Side-chain preferences of an antibody Fv against phospholipase A2 OS2

The most distinctive residue of the site was the catalytic histidine of the target, phospholipase A2 OS2 from the venom of the coastal taipan, Oxyuranus scutellatus scutellatus. A series of antibody Fv variants was ranked against this site, each design being compared with the best so far, termed the reference. Every structure and binding effect described here was predicted by computation rather than measured.

Target sequence: NLAQFGFMIRCANGGSRSPLDYTDYGCYCGKGGRGTPVDDLDRCCQVHDECYGEAEKRLGCSPFVTLYSWKCYGKAPSCNTKTDCQRFVCNCDAKAAECFARSPYQKKNWNINTKARCK

Starting design: VH: QVQLVQSGAEVKKPGSSVKVSCKASGGIFSDDTISWVRQAPGQGLEYLGYILPKYGDANYNEKFKGRVTITADKSTSTAYMELSSLRSEDTAVYYCARELLNRRPLFLSLAVWGQGTMVTVSS VL: DVVMTQSPLSLPVTLGQPASISCRSSQSDPSLLPFIVLNWFQQRPGQSPRRLIYKFSIRDSGVPDRFSGSGSGTDFTLKISRVEAEDVGVYYCMQVLFTTATFGQGTKLEIK

Co-folded model of the target and the binder:
Amino acid sequence: NLAQFGFMIRCANGGSRSPLDYTDYGCYCGKGGRGTPVDDLDRCCQVHDECYGEAEKRLGCSPFVTLYSWKCYGKAPSCNTKTDCQRFVCNCDAKAAECFARSPYQKKNWNINTKARCK
Amino acid sequence: QVQLVQSGAEVKKPGSSVKVSCKASGGIFSDDTISWVRQAPGQGLEYLGYILPKYGDANYNEKFKGRVTITADKSTSTAYMELSSLRSEDTAVYYCARELLNRRPLFLSLAVWGQGTMVTVSS
Amino acid sequence: DVVMTQSPLSLPVTLGQPASISCRSSQSDPSLLPFIVLNWFQQRPGQSPRRLIYKFSIRDSGVPDRFSGSGSGTDFTLKISRVEAEDVGVYYCMQVLFTTATFGQGTKLEIK
Repeated sequence: NLAQFGFMIRCANGGSRSPLDYTDYGCYCGKGGRGTPVDDLDRCCQVHDECYGEAEKRLGCSPFVTLYSWKCYGKAPSCNTKTDCQRFVCNCDAKAAECFARSPYQKKNWNINTKARCK
Repeated sequence: QVQLVQSGAEVKKPGSSVKVSCKASGGIFSDDTISWVRQAPGQGLEYLGYILPKYGDANYNEKFKGRVTITADKSTSTAYMELSSLRSEDTAVYYCARELLNRRPLFLSLAVWGQGTMVTVSS
Repeated sequence: DVVMTQSPLSLPVTLGQPASISCRSSQSDPSLLPFIVLNWFQQRPGQSPRRLIYKFSIRDSGVPDRFSGSGSGTDFTLKISRVEAEDVGVYYCMQVLFTTATFGQGTKLEIK
């Protein structure tokens, strides 16, 4: 679920950046939507949005509230899940958390004007 | 314009139920989060819970769990809050509030508020 | 269960003077503190609440720049640099921790 995703983000980055920094970034992070991602981090969010869409479409999952089982091994979030839905959503989140950790964060892309820039 | 319009005032007897509606316009209702908040006369704000209309999933403040039910009808862009086993202490103005979400929710910040619905519980 | 404590509960202020409202969370788990989000709301007499500041310090559209929010961890502050007559009302903080939202008890701002 959303809380677990926040902890996964913290797992993957070792606490170096608050998960809240990803709640309004670029065209896709926190807002979701449209347009060309503004950088590598925004592309991580685009892929995560698509992953959630696949979970909804194929499995009928509710990604924001699906409670899964996972553990942090070092800085590697690892899914330990029981159902197809839990496993799929957990993997969406784990992949995104690792993508966030390896992608540069550009302060200029926080809270951008999506109406003007995300076409 | 993003707006929330709530149903009219209600007078109820103890032990009965009330169902308040909250109709959204503007934005994409299924991508929103709809929250419910109440305020007893002369008192502060109290959070009741929310619903994600896209999934039909609701989450409740533990204090009200078992008595409150939050639902949504995507075809009419309307959220509902039903409170059962009413007591005089449930007399309050009930507000709905809205987050504008796309595919990934922001944390709750209650961006847009309805006008409020007065529910009076008296014998 | 988290309690949000506002101080002061009643705040009489002379027009044109600054005002400061503090809000403290009872959340004690250090691992959860980085996930706390704080919002501020204004309720003018007879009106619905209005979001004033979200995510600690971001002013909502149409909110004058004399309002500012600050703080982190468990201690948060709303400041009004110069109080105007239209600022009369009750101010609420609201902590959000993931999907759990908790209001403070409110601070009534009055012109003395």

Numbering was sequential along each chain and followed no antibody scheme. Binder residues are marked heavy-chain or light-chain, and unmarked residues belong to the target.

Following heavy-chain P105F in CDR-H3, predicted affinity increased greatly over that of the starting design. The start could not be placed reliably on the target, so the proline's contacts were unknown. The phenylalanine lay against L20 and T23 on a target helix. A larger nonpolar side chain may have covered this surface better, although removing proline could also have freed the loop backbone. This design became the reference.

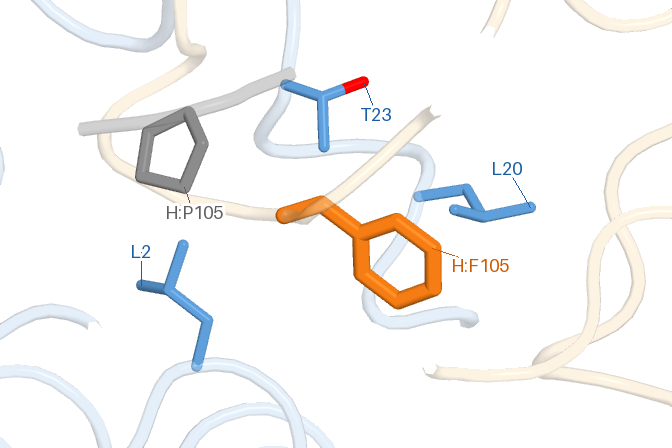
Heavy-chain P105F with target L2, L20 and T23, the old binder overlaid on the new pose, with the old side chain gray, the new one orange and target residues blue. The close-ups each come from a single predicted structure, whose polar contacts are dashed; the text follows the consensus of the predictions, so the two can differ.

Heavy-chain R104I, also in CDR-H3, appeared to help modelled binding. The arginine had contacted T23, C45 and H48, hydrogen-bonded to the backbone of Y28 and C45, and formed a salt bridge with D49. Isoleucine instead settled against F5, Y22, T23 and F100, while heavy-chain N102 gained contact with T23 and heavy-chain R103 with G30 and K31. A compact hydrophobic group probably suited this aromatic pocket better than a charge that was costly to bury, even with a salt bridge. The mutation was carried forward.

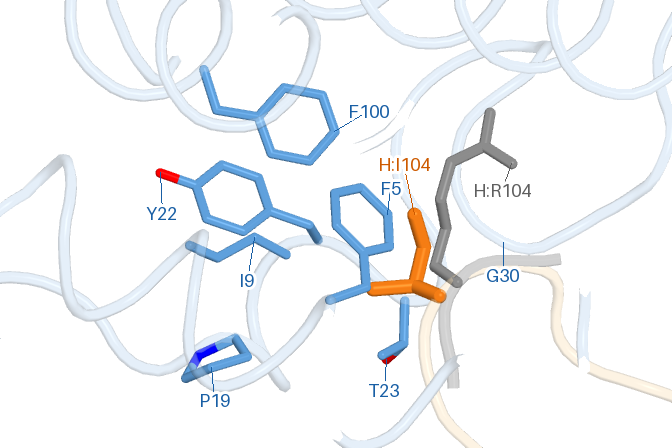
Heavy-chain R104I with target F5, I9, P19, Y22, T23, G30 and F100.

Heavy-chain F107N, further along CDR-H3, was expected to leave the strength of the complex about unchanged. The phenylalanine had rested on L20 and T23, whereas asparagine made no persistent contact, and heavy-chain F105 newly reached G6. The ring thus seemed to bring little net benefit despite touching the target. The reference was retained.

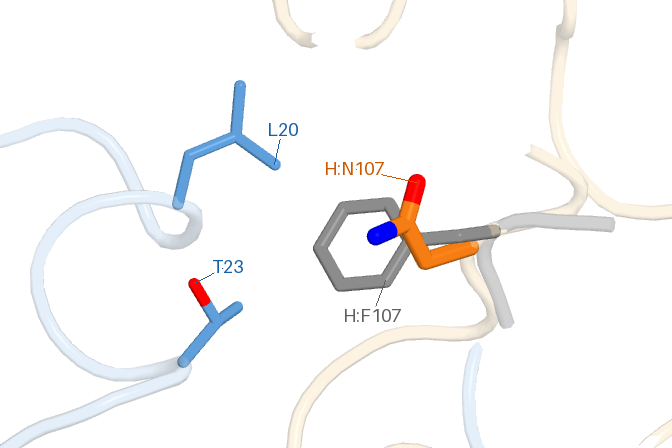
Heavy-chain F107N with target L20 and T23.

Relative to the reference, light-chain F98W in CDR-L3 did not appreciably alter the predicted association. Both side chains lay against A3 and F7 on the target's first helix. Phenylalanine presumably covered this small nonpolar patch already, leaving little for the larger indole to add. The mutation was not kept.

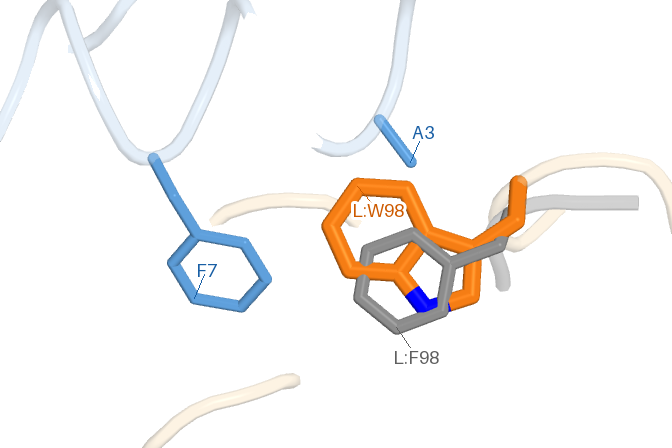
Light-chain F98W with target A3 and F7.

When introduced into CDR-H2, heavy-chain D57Y improved predicted binding. Aspartate and tyrosine both contacted V65 in a target loop, so no new partner explained the gain. One plausible reason was that a carboxylate loses hydration beside a valine and receives nothing in return, whereas an uncharged side chain can bury nonpolar surface there. This design became the reference.

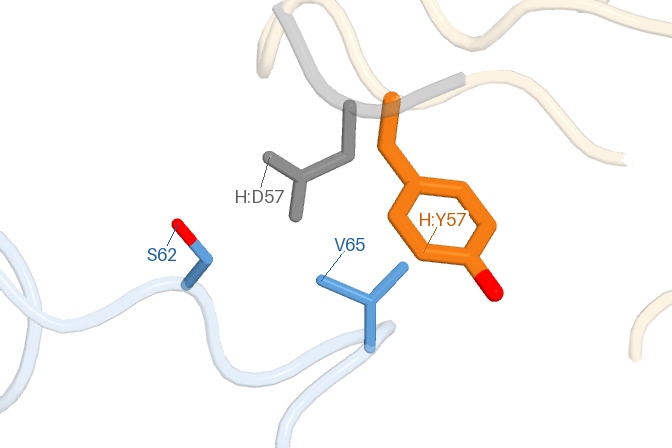
Heavy-chain D57Y with target S62 and V65.

Computed affinity increased over the reference following heavy-chain F105M. In the reference, the phenylalanine had contacted only L20. Methionine reached both P19 and L20, although light-chain V37 lost its contact with L20. The flexible thioether chain may have followed the helix surface more closely than a rigid ring while remaining hydrophobic. The mutation was carried forward.

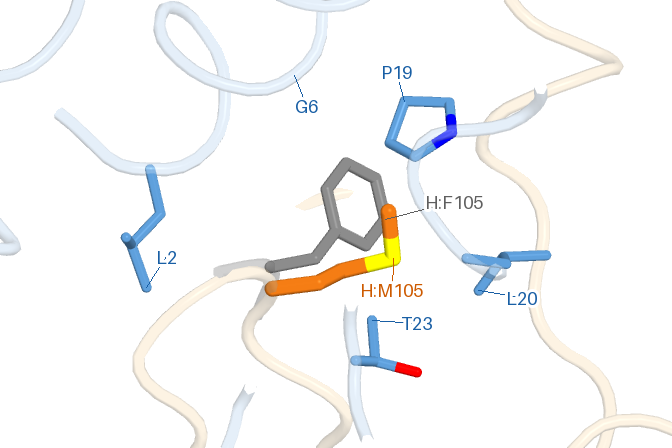
Heavy-chain F105M with target L2, G6, P19, L20 and T23.

Heavy-chain F107L seemed to help binding in the predictions. Leucine only grazed L20 and T23, against which phenylalanine had rested. Elsewhere, heavy-chain N102 and heavy-chain M105 gained contact with T23, and heavy-chain Y55 ceased to lie against E56. The benefit was possibly indirect, with a smaller residue letting its CDR-H3 neighbours settle onto the helix. Since asparagine had brought no gain in an earlier background, nonpolar character may also have mattered. This design became the reference.

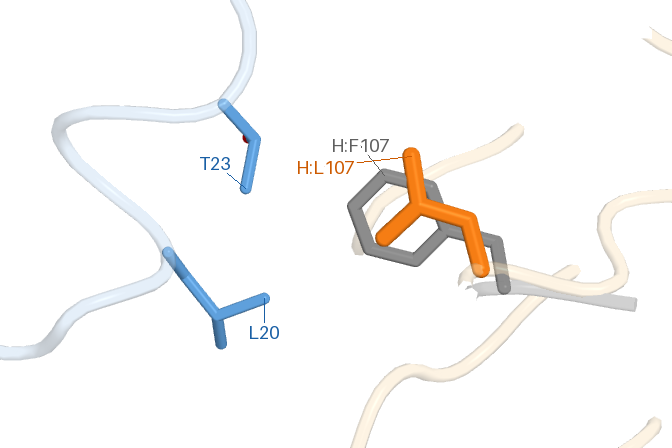
Heavy-chain F107L with target L20 and T23.

Light-chain F35Y in CDR-L1 was expected to leave the complex about as stable as before. Tyrosine preserved the phenylalanine's contacts with G6, F7, R10 and P19 and added a hydrogen bond to R10. Such a bond may merely have replaced those that both groups would otherwise make with water. The mutation was set aside.

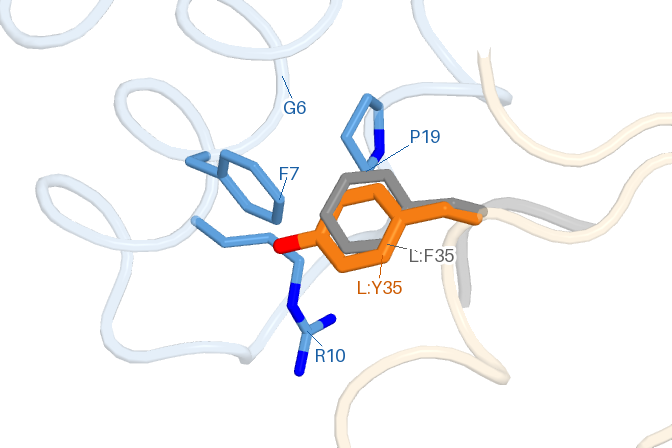
Light-chain F35Y with target G6, F7, R10 and P19.

Compared with the reference, light-chain I36V made little difference to the modelled association. Isoleucine and valine at this CDR-L1 position each only brushed L20, so trimming a carbon probably removed almost no buried surface from the interface. The isoleucine stayed.

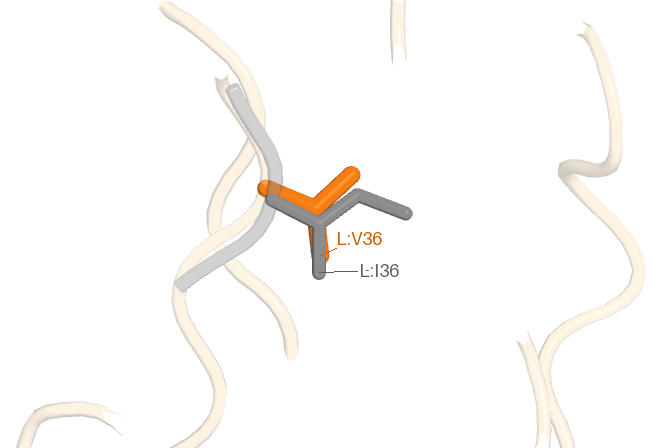
Light-chain I36V, with no target residue near enough to be drawn.

When placed in the binder, light-chain F35H had no clear effect on predicted binding. Histidine kept the contacts with G6, F7 and R10 and hydrogen-bonded to R10, as did the backbone of light-chain S31. However, the smaller ring no longer reached P19, and heavy-chain M105 also lost that contact. Polar gains may have offset the nonpolar losses, or neither may have counted for much. The reference was unchanged.

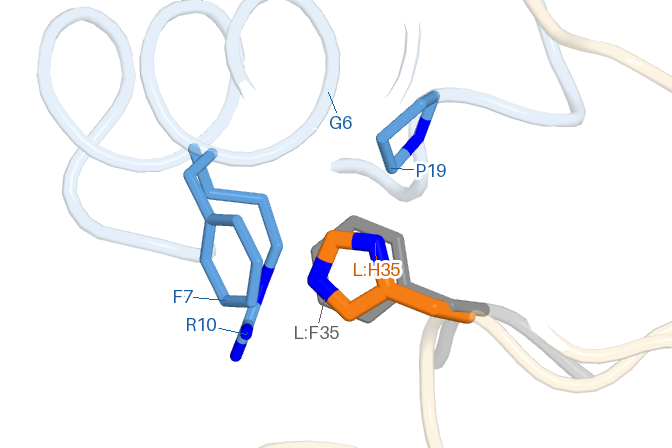
Light-chain F35H with target G6, F7, R10 and P19.

Following heavy-chain N102S in CDR-H3, predicted affinity decreased. The asparagine had hydrogen-bonded to the backbone of T23 and fitted against T23 and G30. Serine lost that bond and made only glancing contact with L2, T23, G30 and F64. Although still polar, it was probably too short to fasten the loop to the target backbone as the amide had. The asparagine was retained.

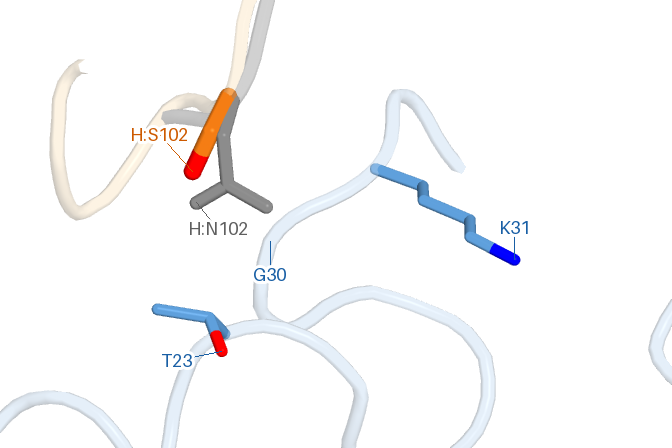
Heavy-chain N102S with target T23, G30 and K31.

Heavy-chain I104F was expected to weaken the complex severely. Isoleucine had lain against Y22, T23 and F100. Phenylalanine kept Y22 and F100, lost T23, and extended to F5, C29, G30, C45 and H48. Heavy-chain M105 also lost T23, while heavy-chain N102 gained a hydrogen bond to the backbone of G30. The ring may have been too bulky to enter the pocket without shifting CDR-H3 from its seat on T23, so that wider contact did not mean a better fit. The mutation was not kept.

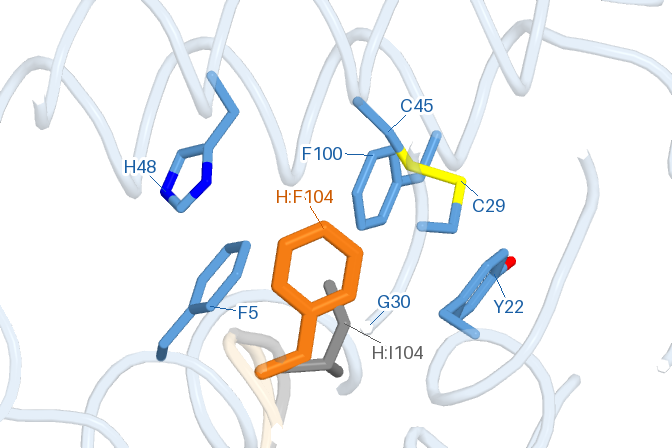
Heavy-chain I104F with target F5, Y22, C29, G30, C45, H48 and F100.

Relative to the reference, light-chain P34T in CDR-L1 left the computed association much the same. Threonine gave up the proline's contact with R10 but preserved the backbone hydrogen bond to S18, and the backbone of light-chain S31 gained a bond to R10. This position seemed to act largely through its main chain, which either residue could supply. The proline stayed.

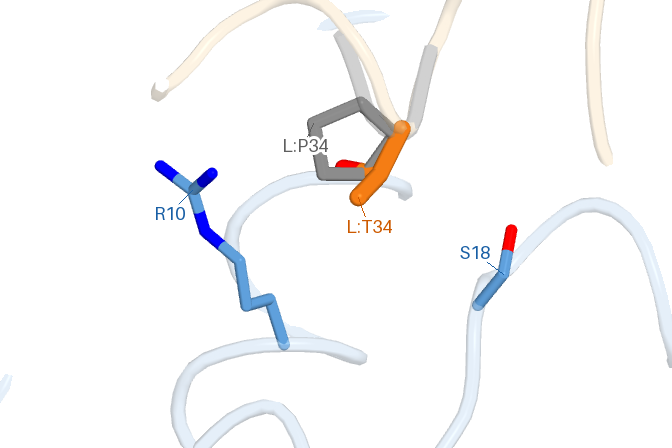
Light-chain P34T with target R10 and S18.

When introduced into the reference, heavy-chain Y57V had essentially no effect on predicted binding. Valine contacted V65, as tyrosine had. This suggested that the earlier gain over aspartate came from placing uncharged, nonpolar surface beside V65 and did not require an aromatic ring. The tyrosine was retained.

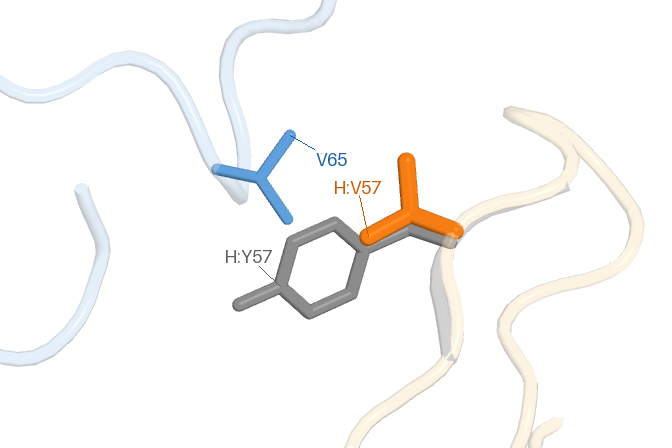
Heavy-chain Y57V with target V65.

The best design of the series combined the heavy-chain mutations D57Y, R104I, P105M and F107L with an unchanged light chain. It was predicted to bind far better than the start, and its interface was modelled with confidence.

Final design: VH: QVQLVQSGAEVKKPGSSVKVSCKASGGIFSDDTISWVRQAPGQGLEYLGYILPKYGYANYNEKFKGRVTITADKSTSTAYMELSSLRSEDTAVYYCARELLNRIMLLLSLAVWGQGTMVTVSS VL: DVVMTQSPLSLPVTLGQPASISCRSSQSDPSLLPFIVLNWFQQRPGQSPRRLIYKFSIRDSGVPDRFSGSGSGTDFTLKISRVEAEDVGVYYCMQVLFTTATFGQGTKLEIK

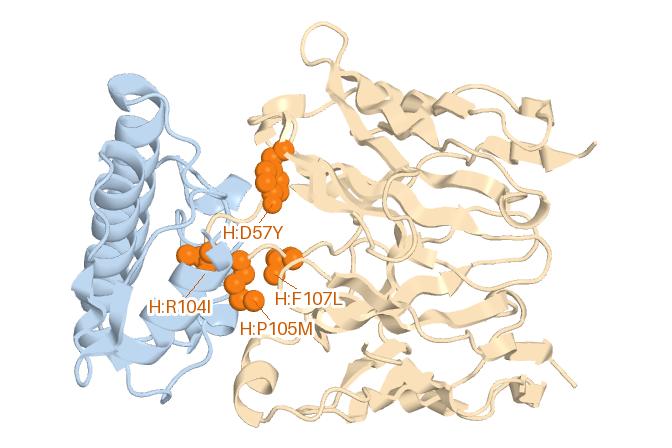
The whole final complex, with the target pale blue, the binder pale orange and the side chains that differ from the start as orange spheres.

Taken together, the predictions favored an interface centred on CDR-H3 and the target surface around T23. They preferred a compact, branched hydrophobic residue at heavy-chain 104 against Y22, T23 and F100, a flexible nonpolar one at heavy-chain 105 across P19, L20 and T23, and an amide at heavy-chain 102 that could reach the T23 backbone. Leucine did best at heavy-chain 107, and either tyrosine or valine served at heavy-chain 57 beside V65. The light chain was more tolerant, accepting each ring tried at light-chain 35 and light-chain 98 against the first helix, with no net predicted gain from extra hydrogen bonds to R10.

Other contacts in the final model were never varied, so their importance remained untested. Heavy-chain K54 formed a salt bridge with E56, and heavy-chain Y55 hydrogen-bonded to E56 while lying along S62, P63 and F64. Heavy-chain L101 and heavy-chain R103 also met F64, the latter pairing its backbone with that of G30. Light-chain K55 hydrogen-bonded to T23, and light-chain F56 rested on L20.

The predictions favored avoiding arginine or phenylalanine at heavy-chain 104, although both reached the catalytic H48, as well as proline at heavy-chain 105, a side chain as short as serine at heavy-chain 102, and aspartate at heavy-chain 57.